Ranking nanobody variants against a TusA family sulfurtransferase

Target, a sulfurtransferase TusA family protein: MSRRPPSSDDPPAPSGADSPASVEVDQTLDVRSLMCPMPVLKAKVALADLAAGQVLRVLATDPHSVADFEAFCDKTGHELLSSRQNDDVFEFILRRHA

Starting nanobody: QVQLVESGGGVVQPGRSLRLSCAASGFEFSHHLTGWYRQAPGKQRELVASIKGIKGRTNYADSVKGRFTISRDNSKNTMYLQMNSLKPEDTAVYYCATYIFDRSRNRVEVHWGQGTQVTVSS

In silico complex, binder last:
């Protein structure tokens, strides 16, 4: 193993805007049953209530949400950490930009 | 279990190329923000390149733009870093990493590979 063996903590977090760090989910937003554009609009409002670096989990059922959240994060600078589907539910993990 | 295994490092002369691979198990790259990071002796680990989303949108550190290319092959669940025009400043241990949501802990965890050494010297 070229990096140091595991210690009581994860390895030092890389510096910089895109450095990965383990973080808590600060809020879960349930927008299942809502259709475009409502999932992204409600996520925008929820993110405005979060501080920079905080994490929003979004649950949606509209399949347009996949492309919509990718475009939303690209335009706003929020980080899309995960975009998964489990049955009919889409789950997005967003980190508010700095 | 989530595992990331880097390979492809080595010792090369300046101006040469290397291709790093990161093989993943326990998750699928296409669903997560993933990337390459490096740590030179005595320095903090830094982002080199990342790839995210279904579209595979890429981002690069300024120091490697135009020389390095990140890609992934979802059928092999493997991420790559093509490193061209290598410089001594690129000498570092290179790591791949991913974000994984752990529902039981309500946390996004970062998973790291073991790293692969790249040394650029004449």
């Amino acid at each position: 193993m070229s990096r140091r063996p595991p210690s009581s903590d994860d390895p030092p977090a890389p510096s910089g805007a895109d450095s990965p760090a383990s973080v808590e989910v600060d809020q879960t937003l349930d927008v299942r049953s809502l259709m475009c554009p409502m999932p992204v609009l409600k996520a925008k409002v929820a993110l405005a209530d979060l501080a920079a670096g905080q994490v929003l989990r979004v649950l949606a059922t509209d399949p347009h949400s996949v492309a919509d959240f990718e475009a939303f994060c690209d335009k706003t600078g929020h980080e899309l950490l995960s975009s998964r589907q489990n049955d009919d539910v889409f789950e997005f993990i967003l980190r508010r930009h700095a | 279990q989530v595992q990331l295994v880097e390979s492809g490092g080595g010792v090369v002369q300046p101006g040469r190329s290397l291709r790093l691979s990161c093989a993943a198990s326990g998750f699928e790259f296409s669903h997560h923000l993933t990337g390459w990071y490096r740590q030179a002796p005595g320095k903090q680990r830094e982002l080199v390149a990342s790839i995210k989303g279904i579209k595979g949108r890429t981002n690069y550190a300024d120091s490697v733009k135009g020389r390095f290319t990140i890609s992934r092959d979802n059928s092999k669940n493997t991420m790559y870093l093509q490193m061209n025009s290598l410089k001594p400043e690129d000498t570092a241990v290179y790591y791949c990493a991913t974000y994984i949501f752990d529902r039981s802990r309500n946390r996004v965890e970062v998973h790291w590979g073991q790293g692969t050494q790249v040394t650029v010297s004449s």

The site centers on the target's strand segments S22 to V25 and E79 to R84. The binder's CDR3 pairs backbone to backbone with the first and CDR1 with the second, while CDR2 reaches a helix and the framework meets a proline-rich loop. Numbering is sequential along each chain, not by an antibody scheme, and residues are the binder's unless assigned to the target. Nothing here was measured; structures and outcomes alike are computed predictions.

Round 1. N106 in CDR3 hydrogen-bonds to the backbone of target V25. With a budget only for variants that improve binding, does N106Y qualify? Result: It doesn't; predicted binding goes down. Tyrosine rests against target V25 and bonds to target T28, but the binder shifts and the backbone pairing disappears, probably a poor trade.

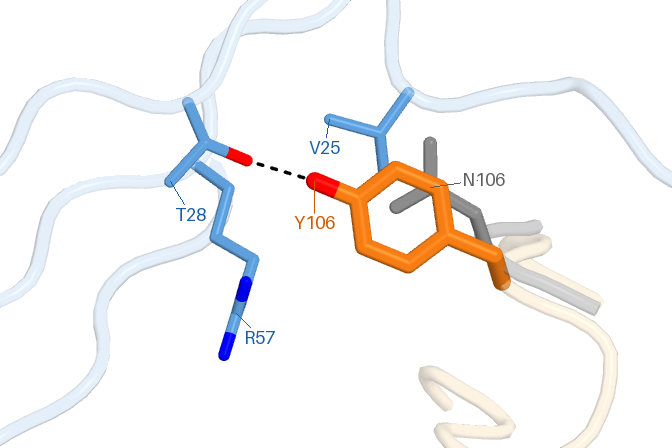
N106Y, with the old side chain gray, the new one orange, and target V25, T28 and R57 blue. Only one of the repeated predictions is pictured each time, with dashes for its possible hydrogen bonds; a bond that most other predictions lack is treated as absent in the text.

Round 2. V108 in CDR3 pairs its backbone with target V23. After V108M, does the binder bind more or less avidly? Result: Less avidly, the prediction suggests. Methionine keeps the pairing and touches target V23, L81 and I93, yet the binder moves. This hydrophobic patch may lack room for a larger side chain.

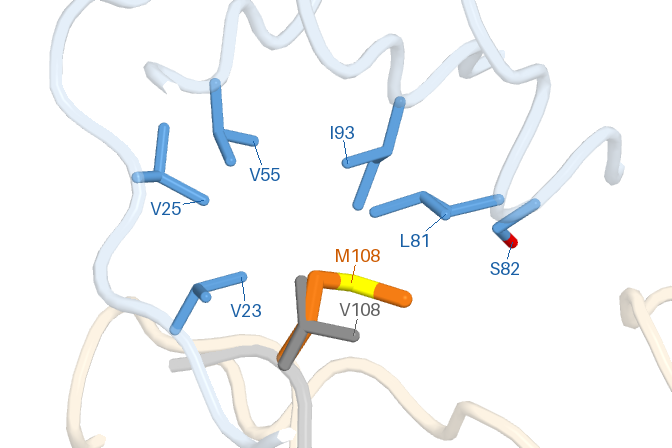
V108M among target V23, V55, L81 and I93.

Round 3. K52 in CDR2 forms a salt bridge with target E79. Suppose K52T were present. Would this become a poorer binder? Result: No, a better one is predicted, and it becomes the current lead. Threonine bonds to the backbone of target L80 as the binder resettles. Shedding the long, charged lysine may matter more than gaining that bond.

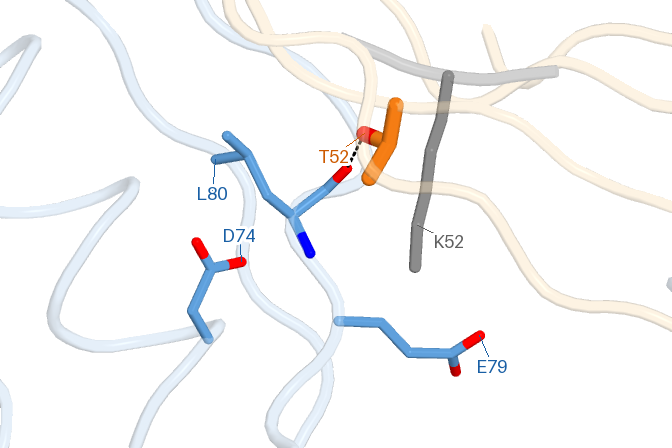
K52T near target D74, E79 and L80.

Round 4. F101 in CDR3 lies against target V25, R57, E91 and I93. Would F101W make the binder better? Result: Probably not; it is modelled as far worse. Tryptophan touches the same residues, while R103 loses its salt bridge to target E91. The double ring may be too bulky, though the contacts hardly explain so large a drop.

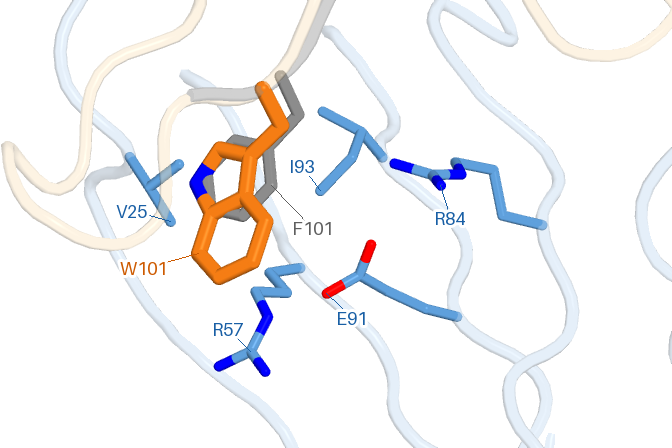
F101W beside target V25, R57, E91 and I93.

Round 5. Y99 in CDR3 contacts target L81 and hydrogen-bonds to target R95, and N106 pairs with target V25. Does the Y99N/N106D variant hold the target more tightly? Result: Seemingly not; its predicted grip loosens greatly. N99 no longer reaches target R95, whereas D106 keeps its pairing. Losing the ring or adding negative charge near target E24 could be responsible.

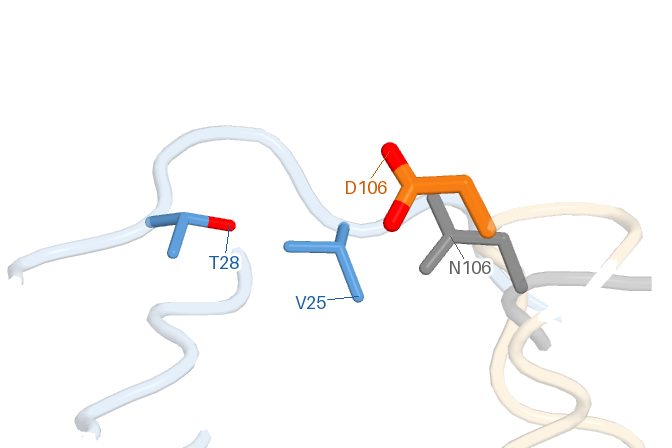
N106D with target V25 and T28.

Round 6. T52 bonds to the backbone of target L80. If only improvements earn a place in the budget, does T52G qualify? Result: It doesn't; predicted binding is flat, and threonine stays. Glycine makes no lasting contact and the binder shifts, which suggests that threonine's hydrogen bond is dispensable.

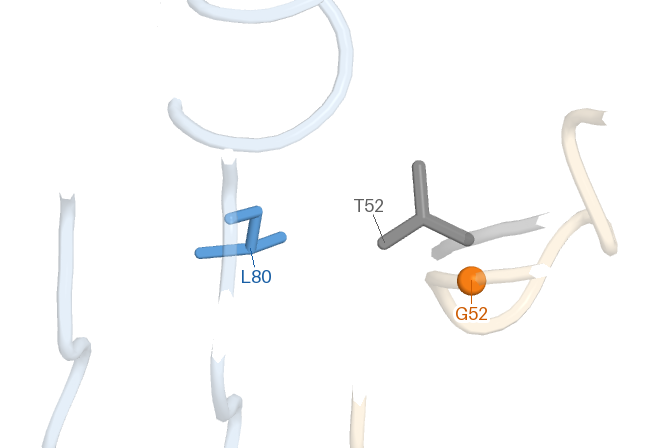
T52G next to target L80.

Round 7. S30 in CDR1 has no persistent contact with the target. After S30I, is binding more or less avid? Result: More avid, by the prediction, and the swap joins the current lead. Isoleucine also stays off the target, but neighboring H31 gains a hydrogen bond to the backbone of target S83. The benefit may be indirect, through the loop's shape.

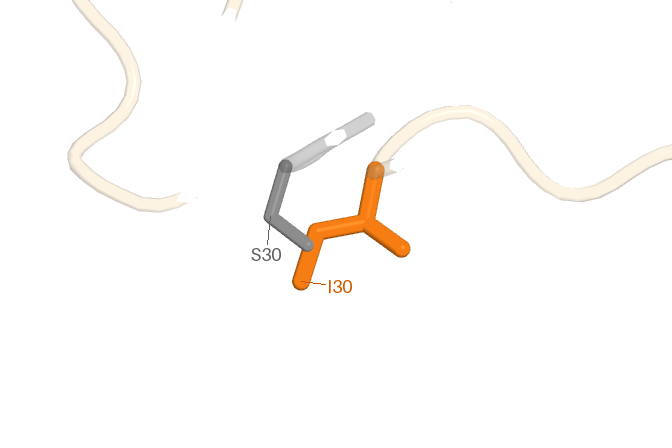
S30I, with no target residue close enough to draw.

Round 8. H31 bonds to the backbone of target S83 and leans on target R84. Suppose H31Q were present. Would the binder be poorer? Result: No, it is computed to be about as good, and histidine stays. Glutamine preserves the backbone pairing and the contact with target R84, which may be what counts. R103 loses its salt bridge to target E91 at no evident cost.

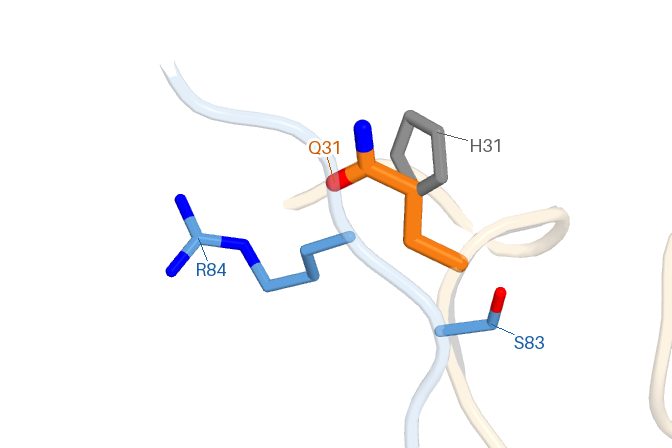
H31Q alongside target S83 and R84.

Round 9. N106 bonds to target V25, while R107 touches target S22 and forms a salt bridge with target E24. Would N106E/R107K make the binder better? Result: Probably not; the prediction is far worse. Lysine retains the bridge, but E106 loses the backbone bonds and only grazes target E24 and V25. Repulsion between the glutamates is plausible, although neither swap is tested alone.

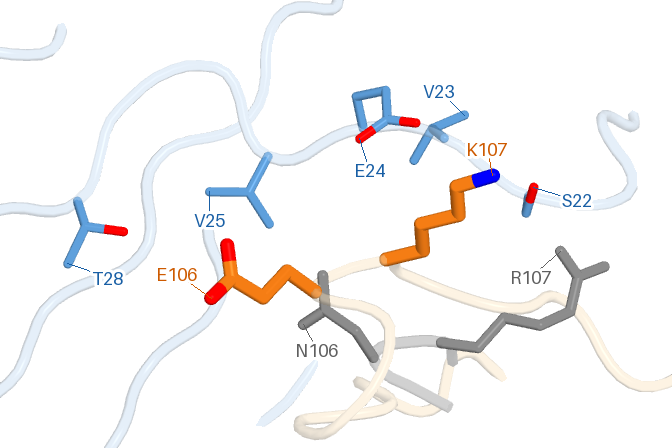
N106E/R107K along target S22, V23, E24 and V25.

Round 10. F101 covers target V25, R57, E91 and I93; V110 touches target P20 and A21 and bonds through its backbone to target S22. Does the F101L/V110E variant hold on more tightly? Result: Seemingly not; its modelled grip stays similar, and neither swap is kept. L101 reaches only target I93, while E110 pairs with the backbone of target A21. New contacts in the shifted pose may offset the lost packing.

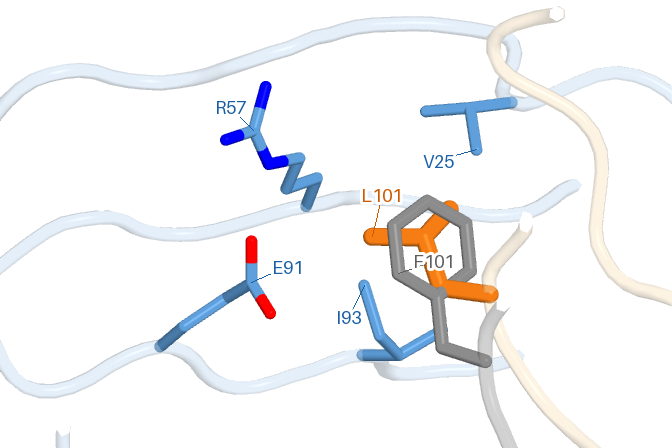
F101L facing target V25, R57, E91 and I93.

Round 11. The backbone of K55 in CDR2 bonds to target E70, on the helix. Does K55R qualify for a budget reserved for stronger binders? Result: It doesn't; computed binding is level, so lysine remains. Arginine adds a salt bridge with target E70, perhaps worth little because water competes for surface charges.

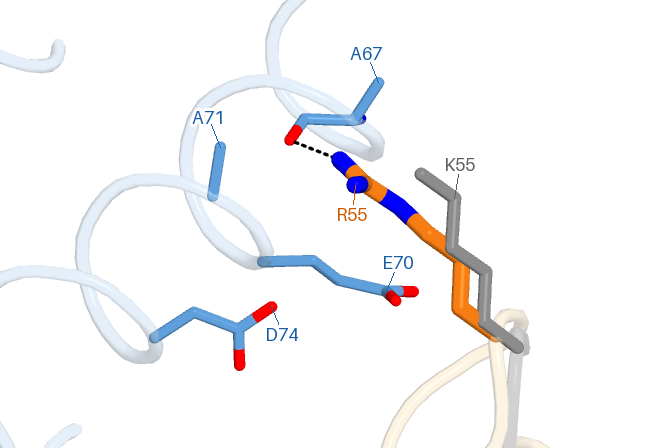
K55R near target A67, E70, A71 and D74.

Round 12. T52 bonds to target L80, and V110 meets target P20, A21 and S22. After T52M/V110L, does the binder bind more or less avidly? Result: More avidly, as modelled, and both swaps enter the current lead. Methionine lies against target L80 and S82, leucine pairs its backbone with target A21, and V108 now reaches target V55 and L81. Better hydrophobic seating is a likely reason, but the credit cannot be divided.

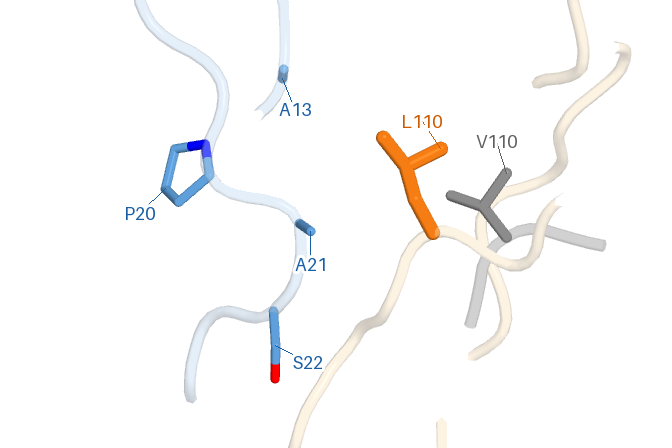
V110L with target A13, P20, A21 and S22.

Round 13. R103 in CDR3 sits near another positive charge, target R57. Suppose R103W were present. Would this be a poorer binder? Result: Yes, it is predicted to be poorer. The like-charge pairing goes, but tryptophan finds no stable partner and the binder moves. The contacts leave the loss unexplained; a polar residue may simply suit this spot.

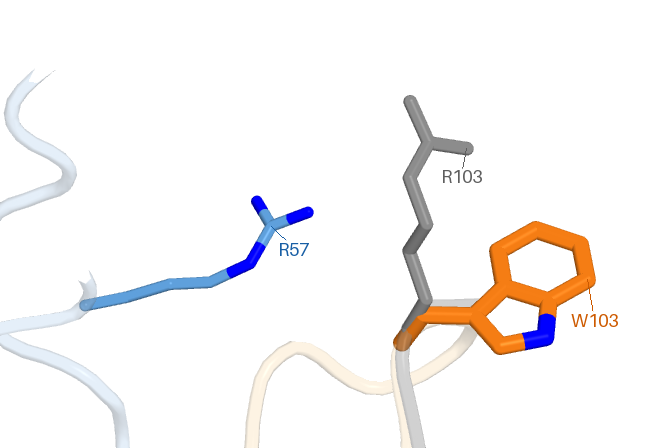
R103W and target R57.

Round 14. V108 pairs with target V23 and nestles against target V55, L81 and I93. Would V108F improve the binder? Result: Probably not; it looks far worse in the prediction. No reliable bound arrangement emerges, so new contacts cannot be described. Together with V108M, this suggests a space that fits valine and little more.

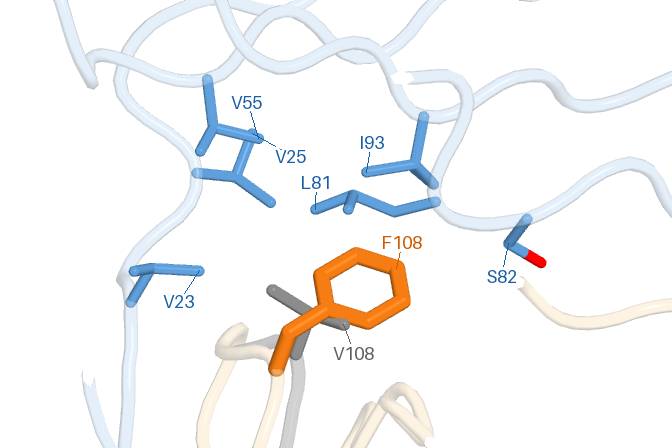
V108F with target V23, V55, L81 and I93.

Round 15. H32 in CDR1 rests on target R84. Does the H32N variant grip the target more tightly? Result: Seemingly not; the expected grip is similar, and histidine is retained. Asparagine merely brushes target L81 and S82. The old contact may be minor, or balanced by new ones such as W112 against target P14.

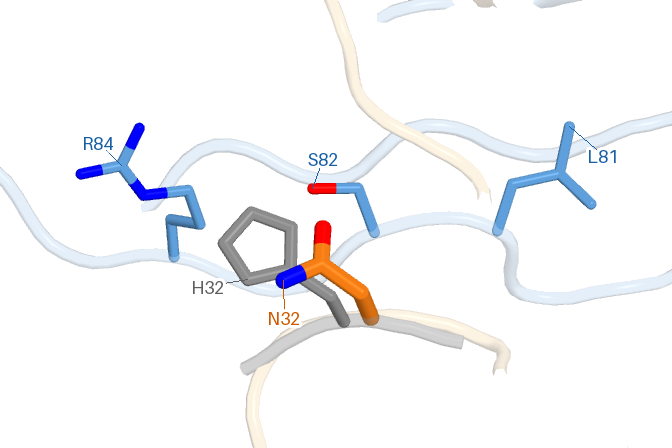
H32N near target L81, S82 and R84.

Round 16. Y99 touches target L81 and bonds to target R95, and L110 pairs with target A21. With funds only for improved binding, does Y99Q/L110W qualify? Result: It doesn't; predicted binding falls. Glutamine keeps the bond to target R95 but leaves target L81, and tryptophan trades the backbone pairing for contact with target P20. Either loss could explain the decline.

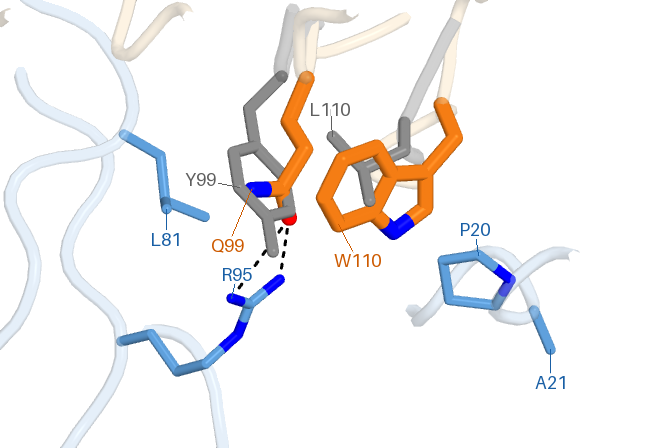
Y99Q/L110W with target P20, A21, L81 and R95, the old binder laid onto the new pose.

Round 17. L33 in CDR1 meets target L81 through both packing and backbone pairing. After L33K, is the binder more or less avid? Result: Apparently neither; modelled binding is unchanged, and leucine stays. Lysine keeps both interactions and forms a salt bridge with target E79, but also approaches target R95. Attraction and repulsion may cancel.

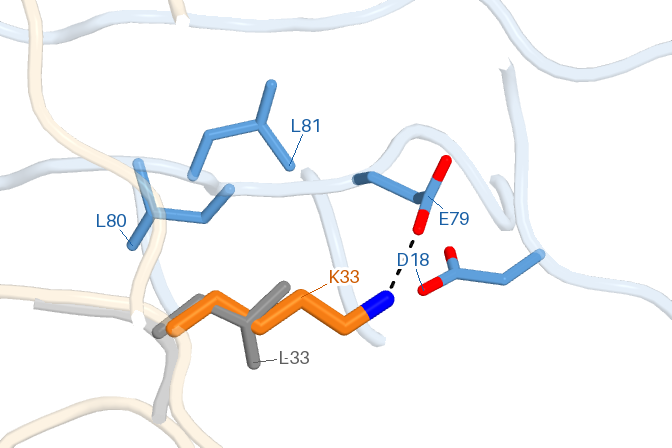
L33K beside target D18, E79, L80 and L81.

Round 18. F101 still sits against target V25, R57, E91 and I93. Suppose F101Y were present. Would binding be poorer? Result: No, it is predicted to be about as good, and the current lead stands. Tyrosine meets the same residues, so the site seems to accept an added hydroxyl more readily than tryptophan's second ring.

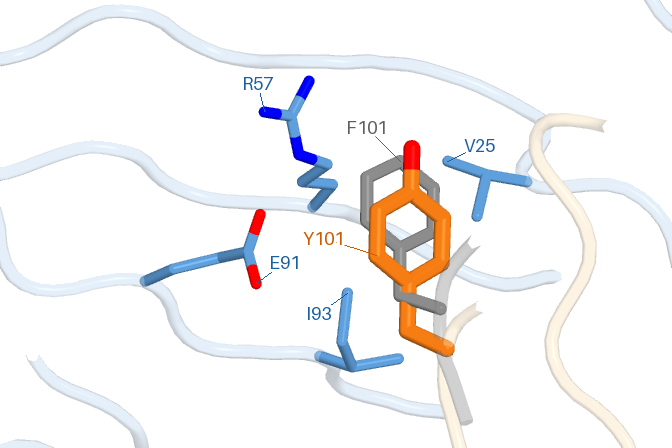
F101Y among target V25, R57, E91 and I93.

Round 19. L33 pairs with target L81, which Y99 also touches while bonding to target R95. Would L33I/Y99S make the binder better? Result: Probably not; it is computed to be far worse. The binder shifts, both new residues contact target P20, and the pairing with target L81 and the bond to target R95 vanish. The middle of the interface probably loses its alignment, through either swap or both.

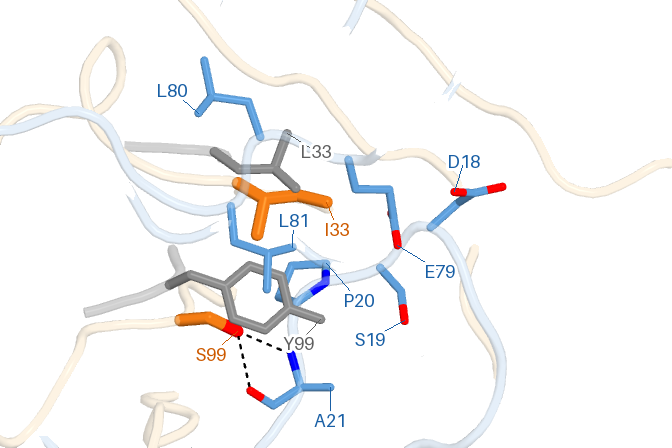
L33I/Y99S with target S19, P20, A21 and L81.

The best design is the lead from round 12. It differs from the start by S30I/K52M/V110L and is predicted to bind far better, with a confidently modelled interface.

Its sequence: QVQLVESGGGVVQPGRSLRLSCAASGFEFIHHLTGWYRQAPGKQRELVASIMGIKGRTNYADSVKGRFTISRDNSKNTMYLQMNSLKPEDTAVYYCATYIFDRSRNRVELHWGQGTQVTVSS

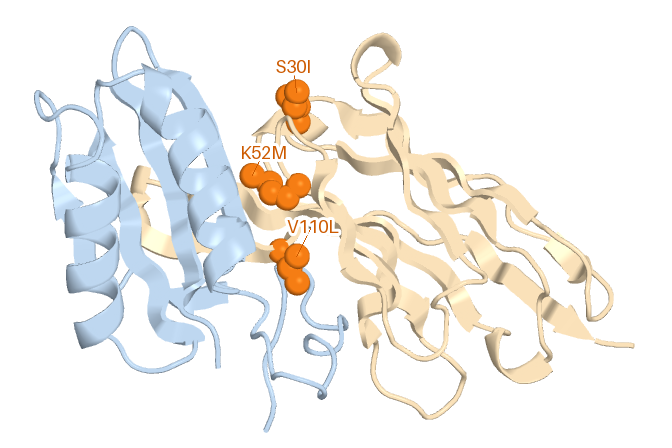
The whole final complex, with the target pale blue, the binder pale orange and side chains that differ from the start as orange spheres.

The predictions favor a binder that pairs its backbone with both target segments: N106, V108 and L110 with target V25, V23 and A21, and H31 and L33 with target S83 and L81. Between them, they favor compact valine at 108, phenylalanine or tyrosine at 101, and tyrosine at 99, which spans target L81 and R95. Every replacement at 99 or 106 fares worse, although only N106Y is tested alone.

Around that core, the predictions prefer isoleucine at 30 and an uncharged residue at 52, with methionine there and leucine at 110 the best combination seen. Positions 31, 32 and 55 tolerate the polar swaps tried, and extra salt bridges bring no predicted gain. The things to avoid are larger side chains at 108, tryptophan at 101 or 103, and swaps that disrupt the backbone pairing.